The target is a bacterial PTS EIIA type-4 domain-containing protein.

Target sequence: MTRALLITHGDLAQGLLSAATQIVGPITDVDCLSNRGLSRDELVLRIGEWLDRDEDPVLLLVDFPGSSCHISSSIALRTRPGRAPLLCGVNLMMLVGLVNKRHELSGDELSQACLESARRSLQCKETSA

Starting nanobody, numbered sequentially along the chain: QVQLQESGGGLVQAGGSLRLSCAASGRTISTFAMGWFRQAPGKEREFVAAINWNGGITYDADSVKGRFAISRDNAKNTVYLQMNSLKPEDTAVYYCAANPYGSISIRPSSYDYWGQGTQVTVSS

The predicted pose of the binder on its target:
């Protein structure tokens, strides 16, 4: 079953995991890493160490494109070709989708399903005239 | 770097109770998930219990469910395992383990820091 790491600013990763737990019940093997207090080198190192824990399938979820979290994750993956898909723009439904689908899907199929869940959660109801 | 030190093990009669403690030093564990594992002679290390970073979620192995309770005191940087209704098959070395990334896991590979272990022996 795929392990995931949320890499974000502040407490966003823990907040997302807490909210997802309220929706789907206890969640295992979805970890959190904040860039708070870490240099780029330290963040890269910790992402790499997490990736190297075992050879199980993994998925990285970062806050937004171009962030230090995104850049550090890309650097950690540069020396680990093919190790993990990297998704940007993490939101609550991306995480709920991951938990619901990781039993059946992995790799690129899982990452596309998570992305679809995230995108479908972004809606705007226009005001009627 | 985090150092973990277990205490509270010993010899106890079947049906008795023990409370294990795991004191952490070097870093605060307030954002860590913590776990207890055990290893009996000739057996693989097995999962016992885990607790998430804020103590809101616990998960217990079926073999100890209802008898053991994991808890934490972040102000003391310490994790506990209350063991009640002990059986001879609970005899093992008990290890405290820490996941600095905060999630509960039954996988030993998800825990980066380990204590030296404390022996628990349950006599019949």
């Amino acid at each position: 079953m795929t392990r995931a790491l949320l890499i974000t600013h502040g407490d966003l990763a823990q907040g997302l995991l807490s909210a997802a737990t309220q929706i789907v019940g206890p969640i295992t093997d979805v970890d959190c890493l904040s860039n708070r207090g870490l240099s780029r080198d330290e963040l890269v190192l910790r992402i790499g160490e997490w990736l190297d824990r075992d050879e199980d399938p993994v998925l990285l979820l970062v806050d937004f494109p171009g962030s230090s979290c995104h850049i550090s994750s890309s650097i950690a993956l540069r020396t680990r070709p093919g190790r993990a898909p990297l998704l940007c723009g993490v939101n609550l439904m991306m995480l709920v989708g991951l938990v619901n689908k990781r039993h059946e899907l992995s790799g690129d199929e899982l990452s596309q399903a998570c992305l679809e869940s995230a995108r479908r959660s972004l809606q705007c109801k226009e005001t009627s005239a | 770097q985090v150092q973990l030190q277990e205490s509270g093990g010993g010899l106890v009669q079947a049906g008795g109770s023990l409370r294990l403690s795991c004191a952490a030093s070097g870093r605060t564990i307030s954002t860590f998930a913590m776990g207890w594992f055990r290893q009996a002679p000739g057996k693989e290390r097995e999962f016992v219990a885990a607790i998430n970073w804020n103590g809101g979620i616990t998960y217990d192995a079926d073999s100890v469910k209802g008898r053991f309770a994991i808890s934490r005191d972040n102000a003391k940087n310490t994790v506990y395992l209350q063991m009640n209704s002990l059986k001879p098959e609970d005899t093992a070395v008990y290890y405290c383990a820490a996941n600095p990334y905060g999630s509960i896991s039954i996988r030993p590979s998800s825990y980066d820091y380990w204590g030296q272990g404390t022996q628990v022996t349950v006599s019949s």

Every structure described here, and every gain, loss or tie, is a computational estimate rather than a measurement.

The first mutant, I57M, is predicted to bind about as well as its parent, the best design so far. In the binder's CDR2, I57 rests against target T21 and P26, while methionine keeps only P26. The T21 contact seems to matter little, and isoleucine stays.

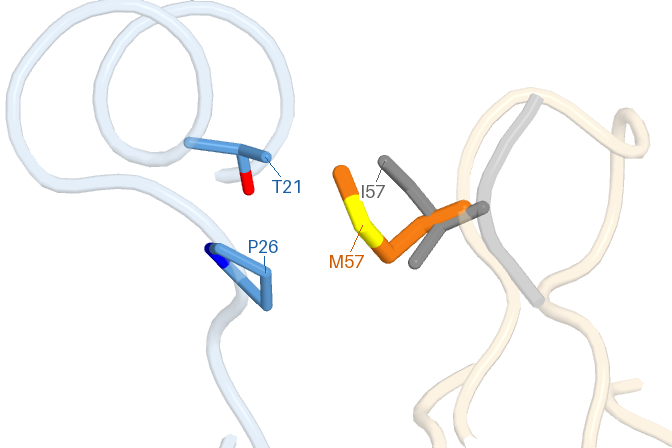
I57M near target T21 and P26, with the old side chain gray, the new one orange and target residues blue. These views use one predicted model apiece and draw its polar contacts as dashes; the text goes by what most predictions agree on, which may be fewer bonds.

With S103R, the predicted interaction is badly undermined. The CDR3 serine lies against target strand residues V30 and D31 and hydrogen-bonds to D31. Arginine might seem a good partner for that aspartate, but the mutant has no reliable modelled pose, perhaps because the space is too tight. The swap is dropped.

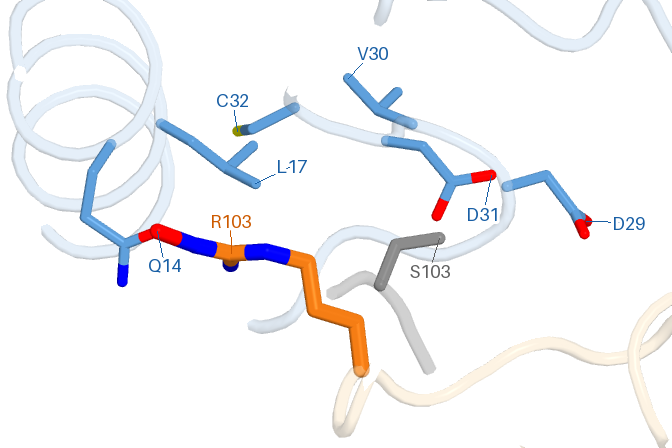
S103R with target Q14, L17 and D29 to C32.

For I104K, computed binding is far weaker than the parent's. Lysine keeps the main-chain hydrogen bond to target D29, but trades isoleucine's packing on T28 for a hydrogen bond to the I27 backbone. Binder I57 also leaves target T21, and binder S103 loses a bond to D31. The new polar contact apparently cannot make up for this, so I104 remains.

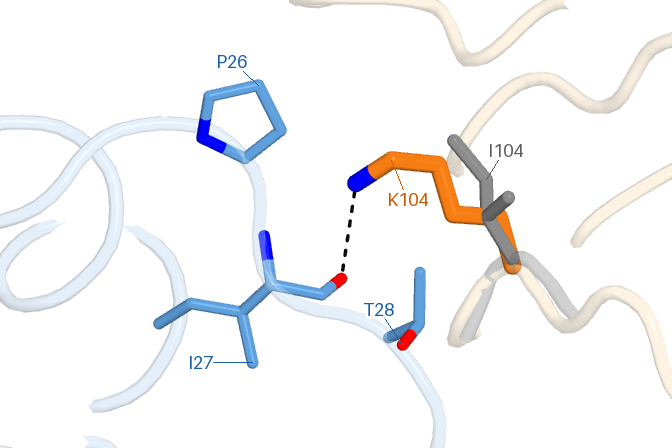
I104K beside target P26, I27 and T28.

Given I104E, the binder is predicted to bind worse. Glutamate holds neither target T28 nor the D29 backbone. Binder S105 loses its hydrogen bond to D29 and binder R107 its bond to the M1 backbone, although Y101 gains packing on target R46. Neither charge seems to suit position 104, and the swap is discarded.

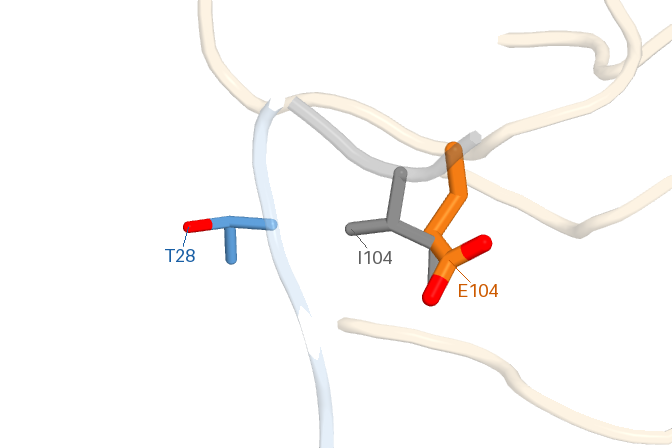
I104E beside target T28.

N99Y makes the predicted affinity fall sharply. In CDR3, N99 hydrogen-bonds to both D31 and R53 of the target, as an amide can by donating and accepting at once. Tyrosine probably cannot fit the same bridging geometry. No convincing pose emerges, and asparagine is kept.

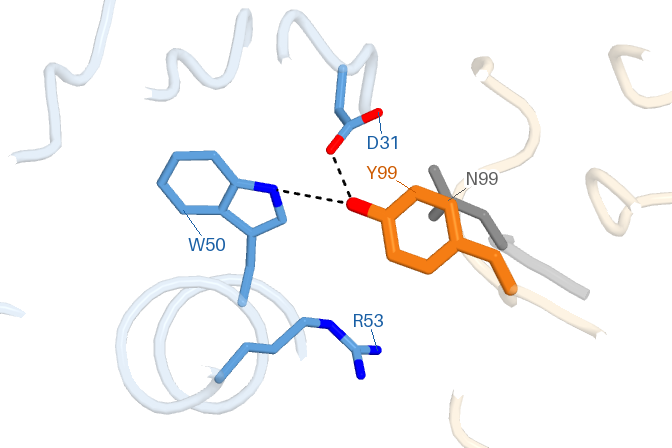
N99Y with target D31, W50 and R53.

The I104M, I106P mutant has a tighter predicted grip. M104 keeps the main-chain bond to target D29 but leaves T28, which now meets binder Y59 and P106; I106 had no stable contact. Binder S103 exchanges a hydrogen bond to D31 for one to the D29 backbone. Proline may steady the loop, but the swaps cannot be credited separately. Both enter the new parent.

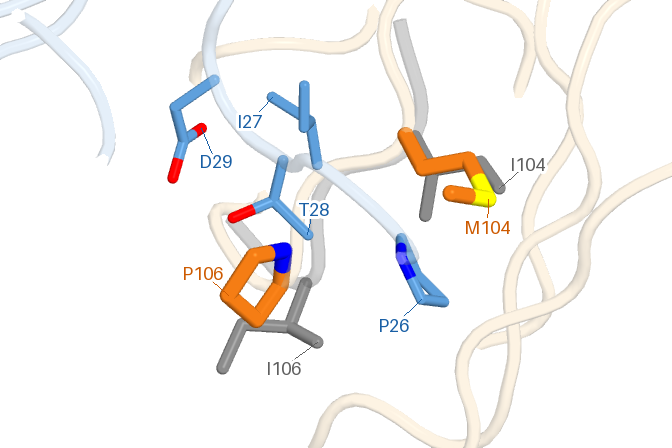
I104M and I106P along target P26 to D29.

Against this parent, N99L with S109T is predicted to be far worse. Leucine cannot form the asparagine's hydrogen bonds to target D31 and R53, while threonine retains the kind of hydroxyl that S109 offers to target D54. Chemistry thus points to N99L, but without a credible pose or separate mutants the blame is uncertain. Neither swap is kept.

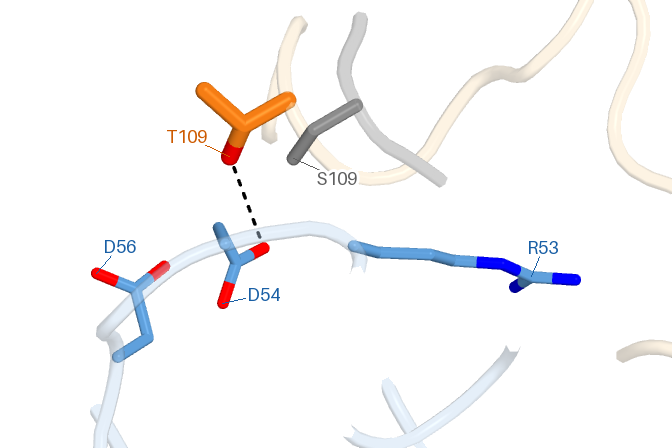
S109T near target R53, D54 and D56.

D112W greatly weakens the modelled interaction. The CDR3 aspartate forms a salt bridge with target R53, which tryptophan replaces with packing on helix residues E49, W50 and R53. Binder Y111 and S103 gain hydrogen bonds, but N99 and Y101 both lose hold of R53, and I57 leaves target P26. Added surface seems a poor substitute for the charge pair, so D112 stays.

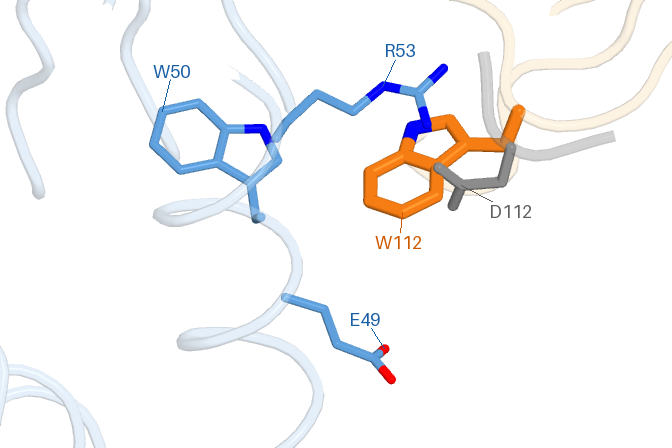
D112W against target E49, W50 and R53.

The predicted binding of T31V is on par with the parent's. This CDR1 position only grazes target Q14 with either side chain, so the hydroxyl appears dispensable. The parent is unchanged.

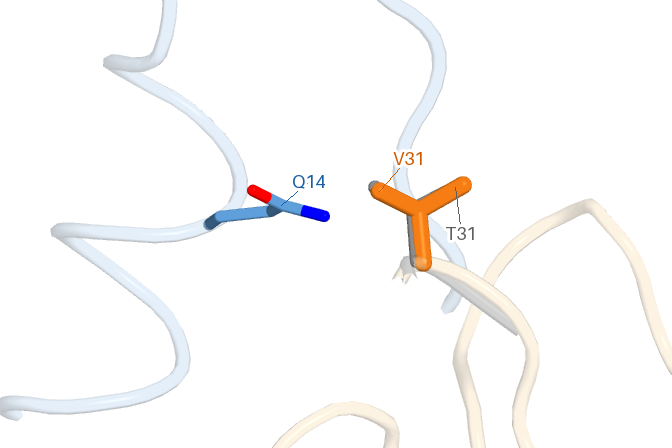
T31V near target Q14.

A binder carrying S110T is expected to bind much worse. Both residues hydrogen-bond to target R53 through their main chain, and binder S103 merely shifts a bond from the D29 backbone to D31. These contacts do not explain so large a loss, though the branched side chain may strain the loop. Serine is retained.

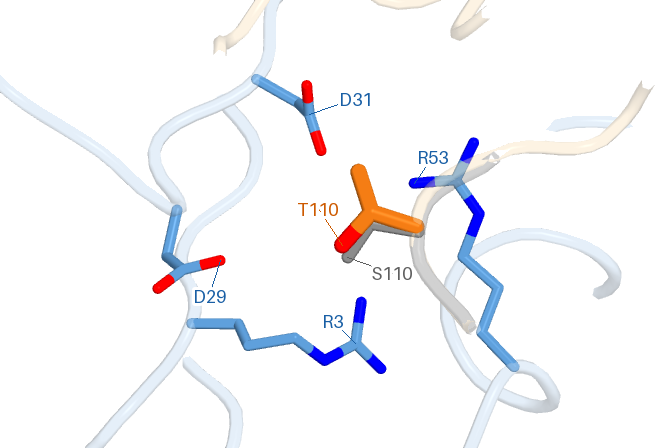
S110T with target R3, D29, D31 and R53.

When P106L and D112V are made together, computed affinity drops steeply. Leucine hardly reaches target T28, where proline sat, and valine only brushes R53 in place of the salt bridge. Binder R107 also loses its salt bridge to target D54, and S103 again shifts toward D31. Either swap could be responsible, and both are dropped.

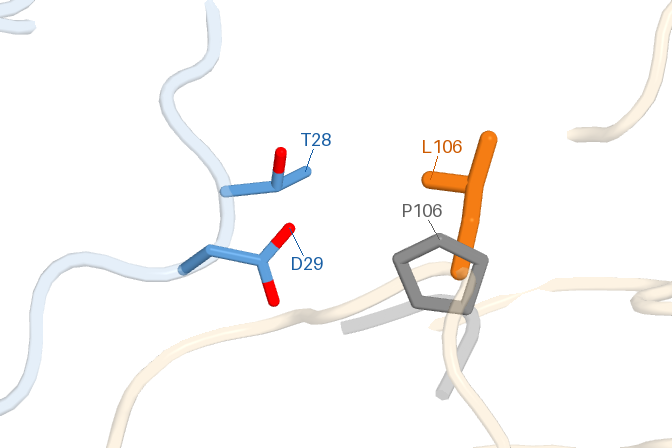
P106L beside target T28 and D29.

The N99G mutant's predicted grip is far looser. Glycine has no side chain to link target D31 and R53, and no dependable pose is found. Since removing the side chain fails too, crowding alone is unlikely to explain the losses at position 99. Asparagine stays.

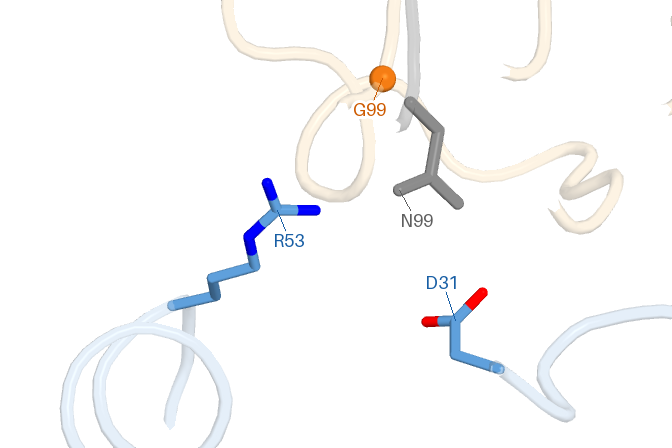
N99G with target D31 and R53.

Mutant G102R comes out ahead of the parent in the prediction. The CDR3 glycine makes only glancing contact with target D31, whereas arginine hydrogen-bonds to helix residue Q14 and lies against Q14 and C32. Its long side chain seems to reach previously unused surface, with no salt bridge involved. This mutant becomes the parent.

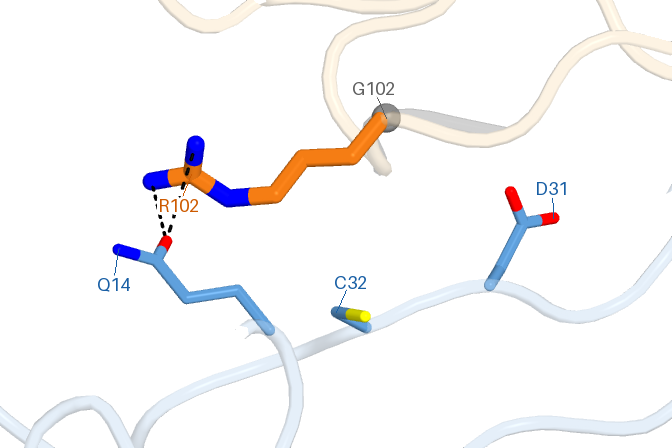
G102R with target Q14, D31 and C32.

S110G leaves the predicted interaction essentially undisturbed. The main-chain bond to target R53 survives, though binder W53 in CDR2 slips off target Q14. The serine hydroxyl appears unnecessary, but with no gain the swap is not adopted.

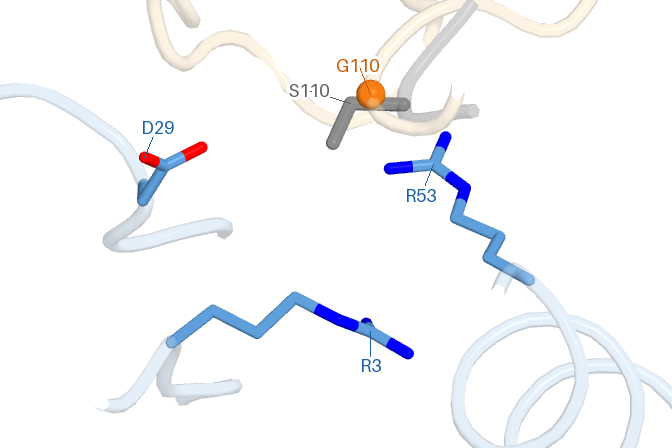
S110G with target R3, D29 and R53.

For N99D, computed binding is much weaker than the parent's, and no trustworthy pose is obtained. Aspartate is about the size of asparagine and could pair with target R53, but it lacks the amide's donor and would bring a negative charge next to target D31. That probably spoils the bridge, and N99 is kept.

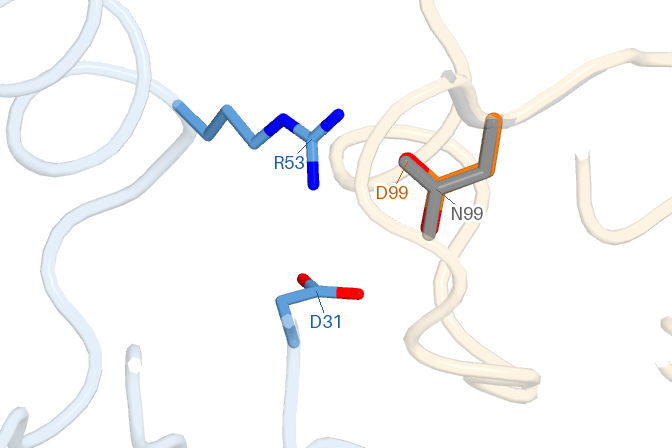
N99D laid onto the earlier design's pose, with target D31 and R53.

With Y59F, the binder is expected to bind no differently. Both aromatic rings sit against target T28 from CDR2, suggesting that the ring makes the contact and the hydroxyl adds little. Tyrosine remains.

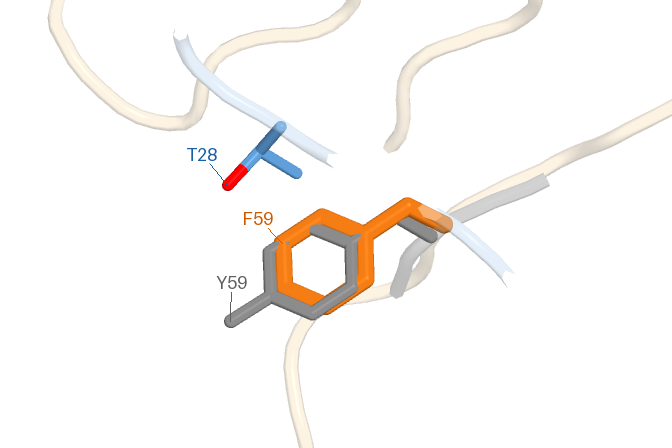
Y59F against target T28.

S103G raises the predicted affinity. Glycine gives up the serine's packing on target V30 and D31 and its hydrogen bonds to the D29 and V30 backbone, keeping just the main-chain bond to D31. Binder W53 also leaves target L17. These lost contacts do not explain a gain, but glycine may let the loop settle more easily against the strand, which would fit the failure of arginine here. The swap is carried forward.

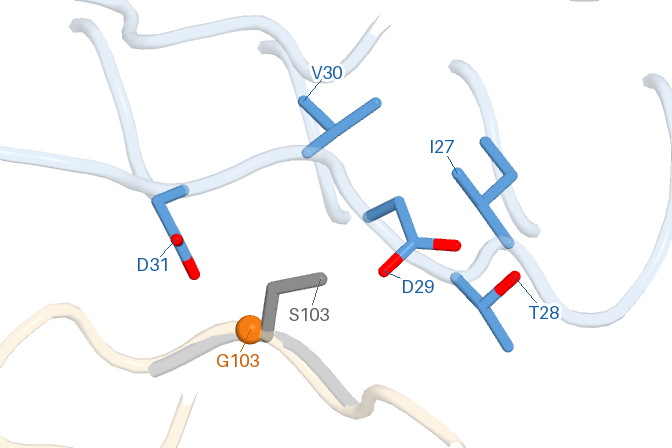
S103G along target I27 to D31.

The S110N, D112Q mutant has a looser predicted grip than the parent. N110 preserves the main-chain bond to target R53, but neutral Q112 scarcely contacts that arginine. The lost salt bridge is a plausible cause, as with the other D112 mutants, although N110 may contribute. Neither swap is kept.

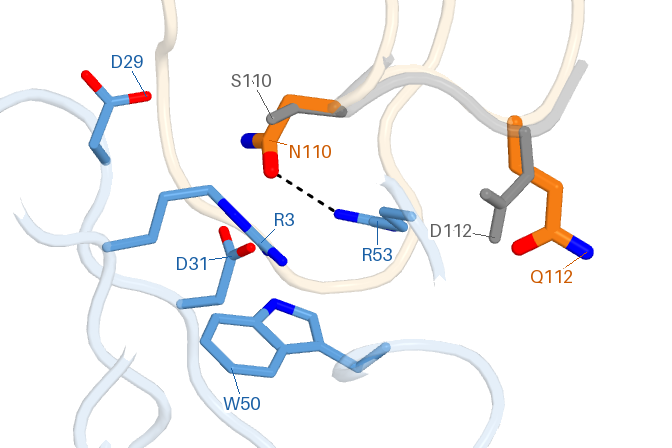
S110N and D112Q with target R3, D29, D31, W50 and R53.

The best design overall carries G102R, S103G, I104M and I106P. It has a confidently modelled interface and is predicted to bind far better than the starting nanobody.

Final sequence: QVQLQESGGGLVQAGGSLRLSCAASGRTISTFAMGWFRQAPGKEREFVAAINWNGGITYDADSVKGRFAISRDNAKNTVYLQMNSLKPEDTAVYYCAANPYRGMSPRPSSYDYWGQGTQVTVSS

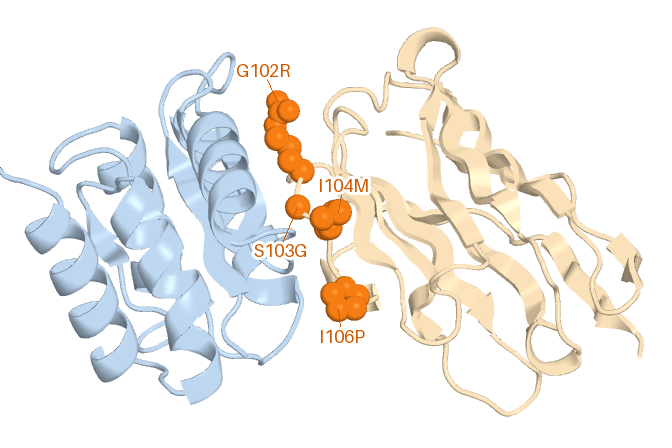
The final complex, with the target pale blue, the binder pale orange and side chains that differ from the start as orange spheres.

The predictions favor a binder whose CDR3 runs along target D29 to C32, held by main-chain hydrogen bonds from Y101, G103 and M104. Around target R53 they favor exact polar partners: asparagine at 99, which also reaches D31, and aspartate at 112 for the salt bridge. Binder Y101 lies against target D31, L33, R46, W50 and R53, while R107 pairs with the acidic D29, D54 and D56 and S105 bonds to D29. These three binder residues were never varied, so their importance is inferred from contacts alone.

Elsewhere, the models prefer arginine at 102, lying on target Q14 and C32, glycine at 103, and methionine at 104 together with proline at 106, which covers T28 alongside an aromatic ring at 59. Serine or glycine serves at 110, and positions 31, 57 and 59 tolerate the conservative swaps tried. The changes to avoid, on these predictions, are replacing N99, removing the charge at 112, adding bulk at 103, putting a charge at 104 and placing threonine at 110.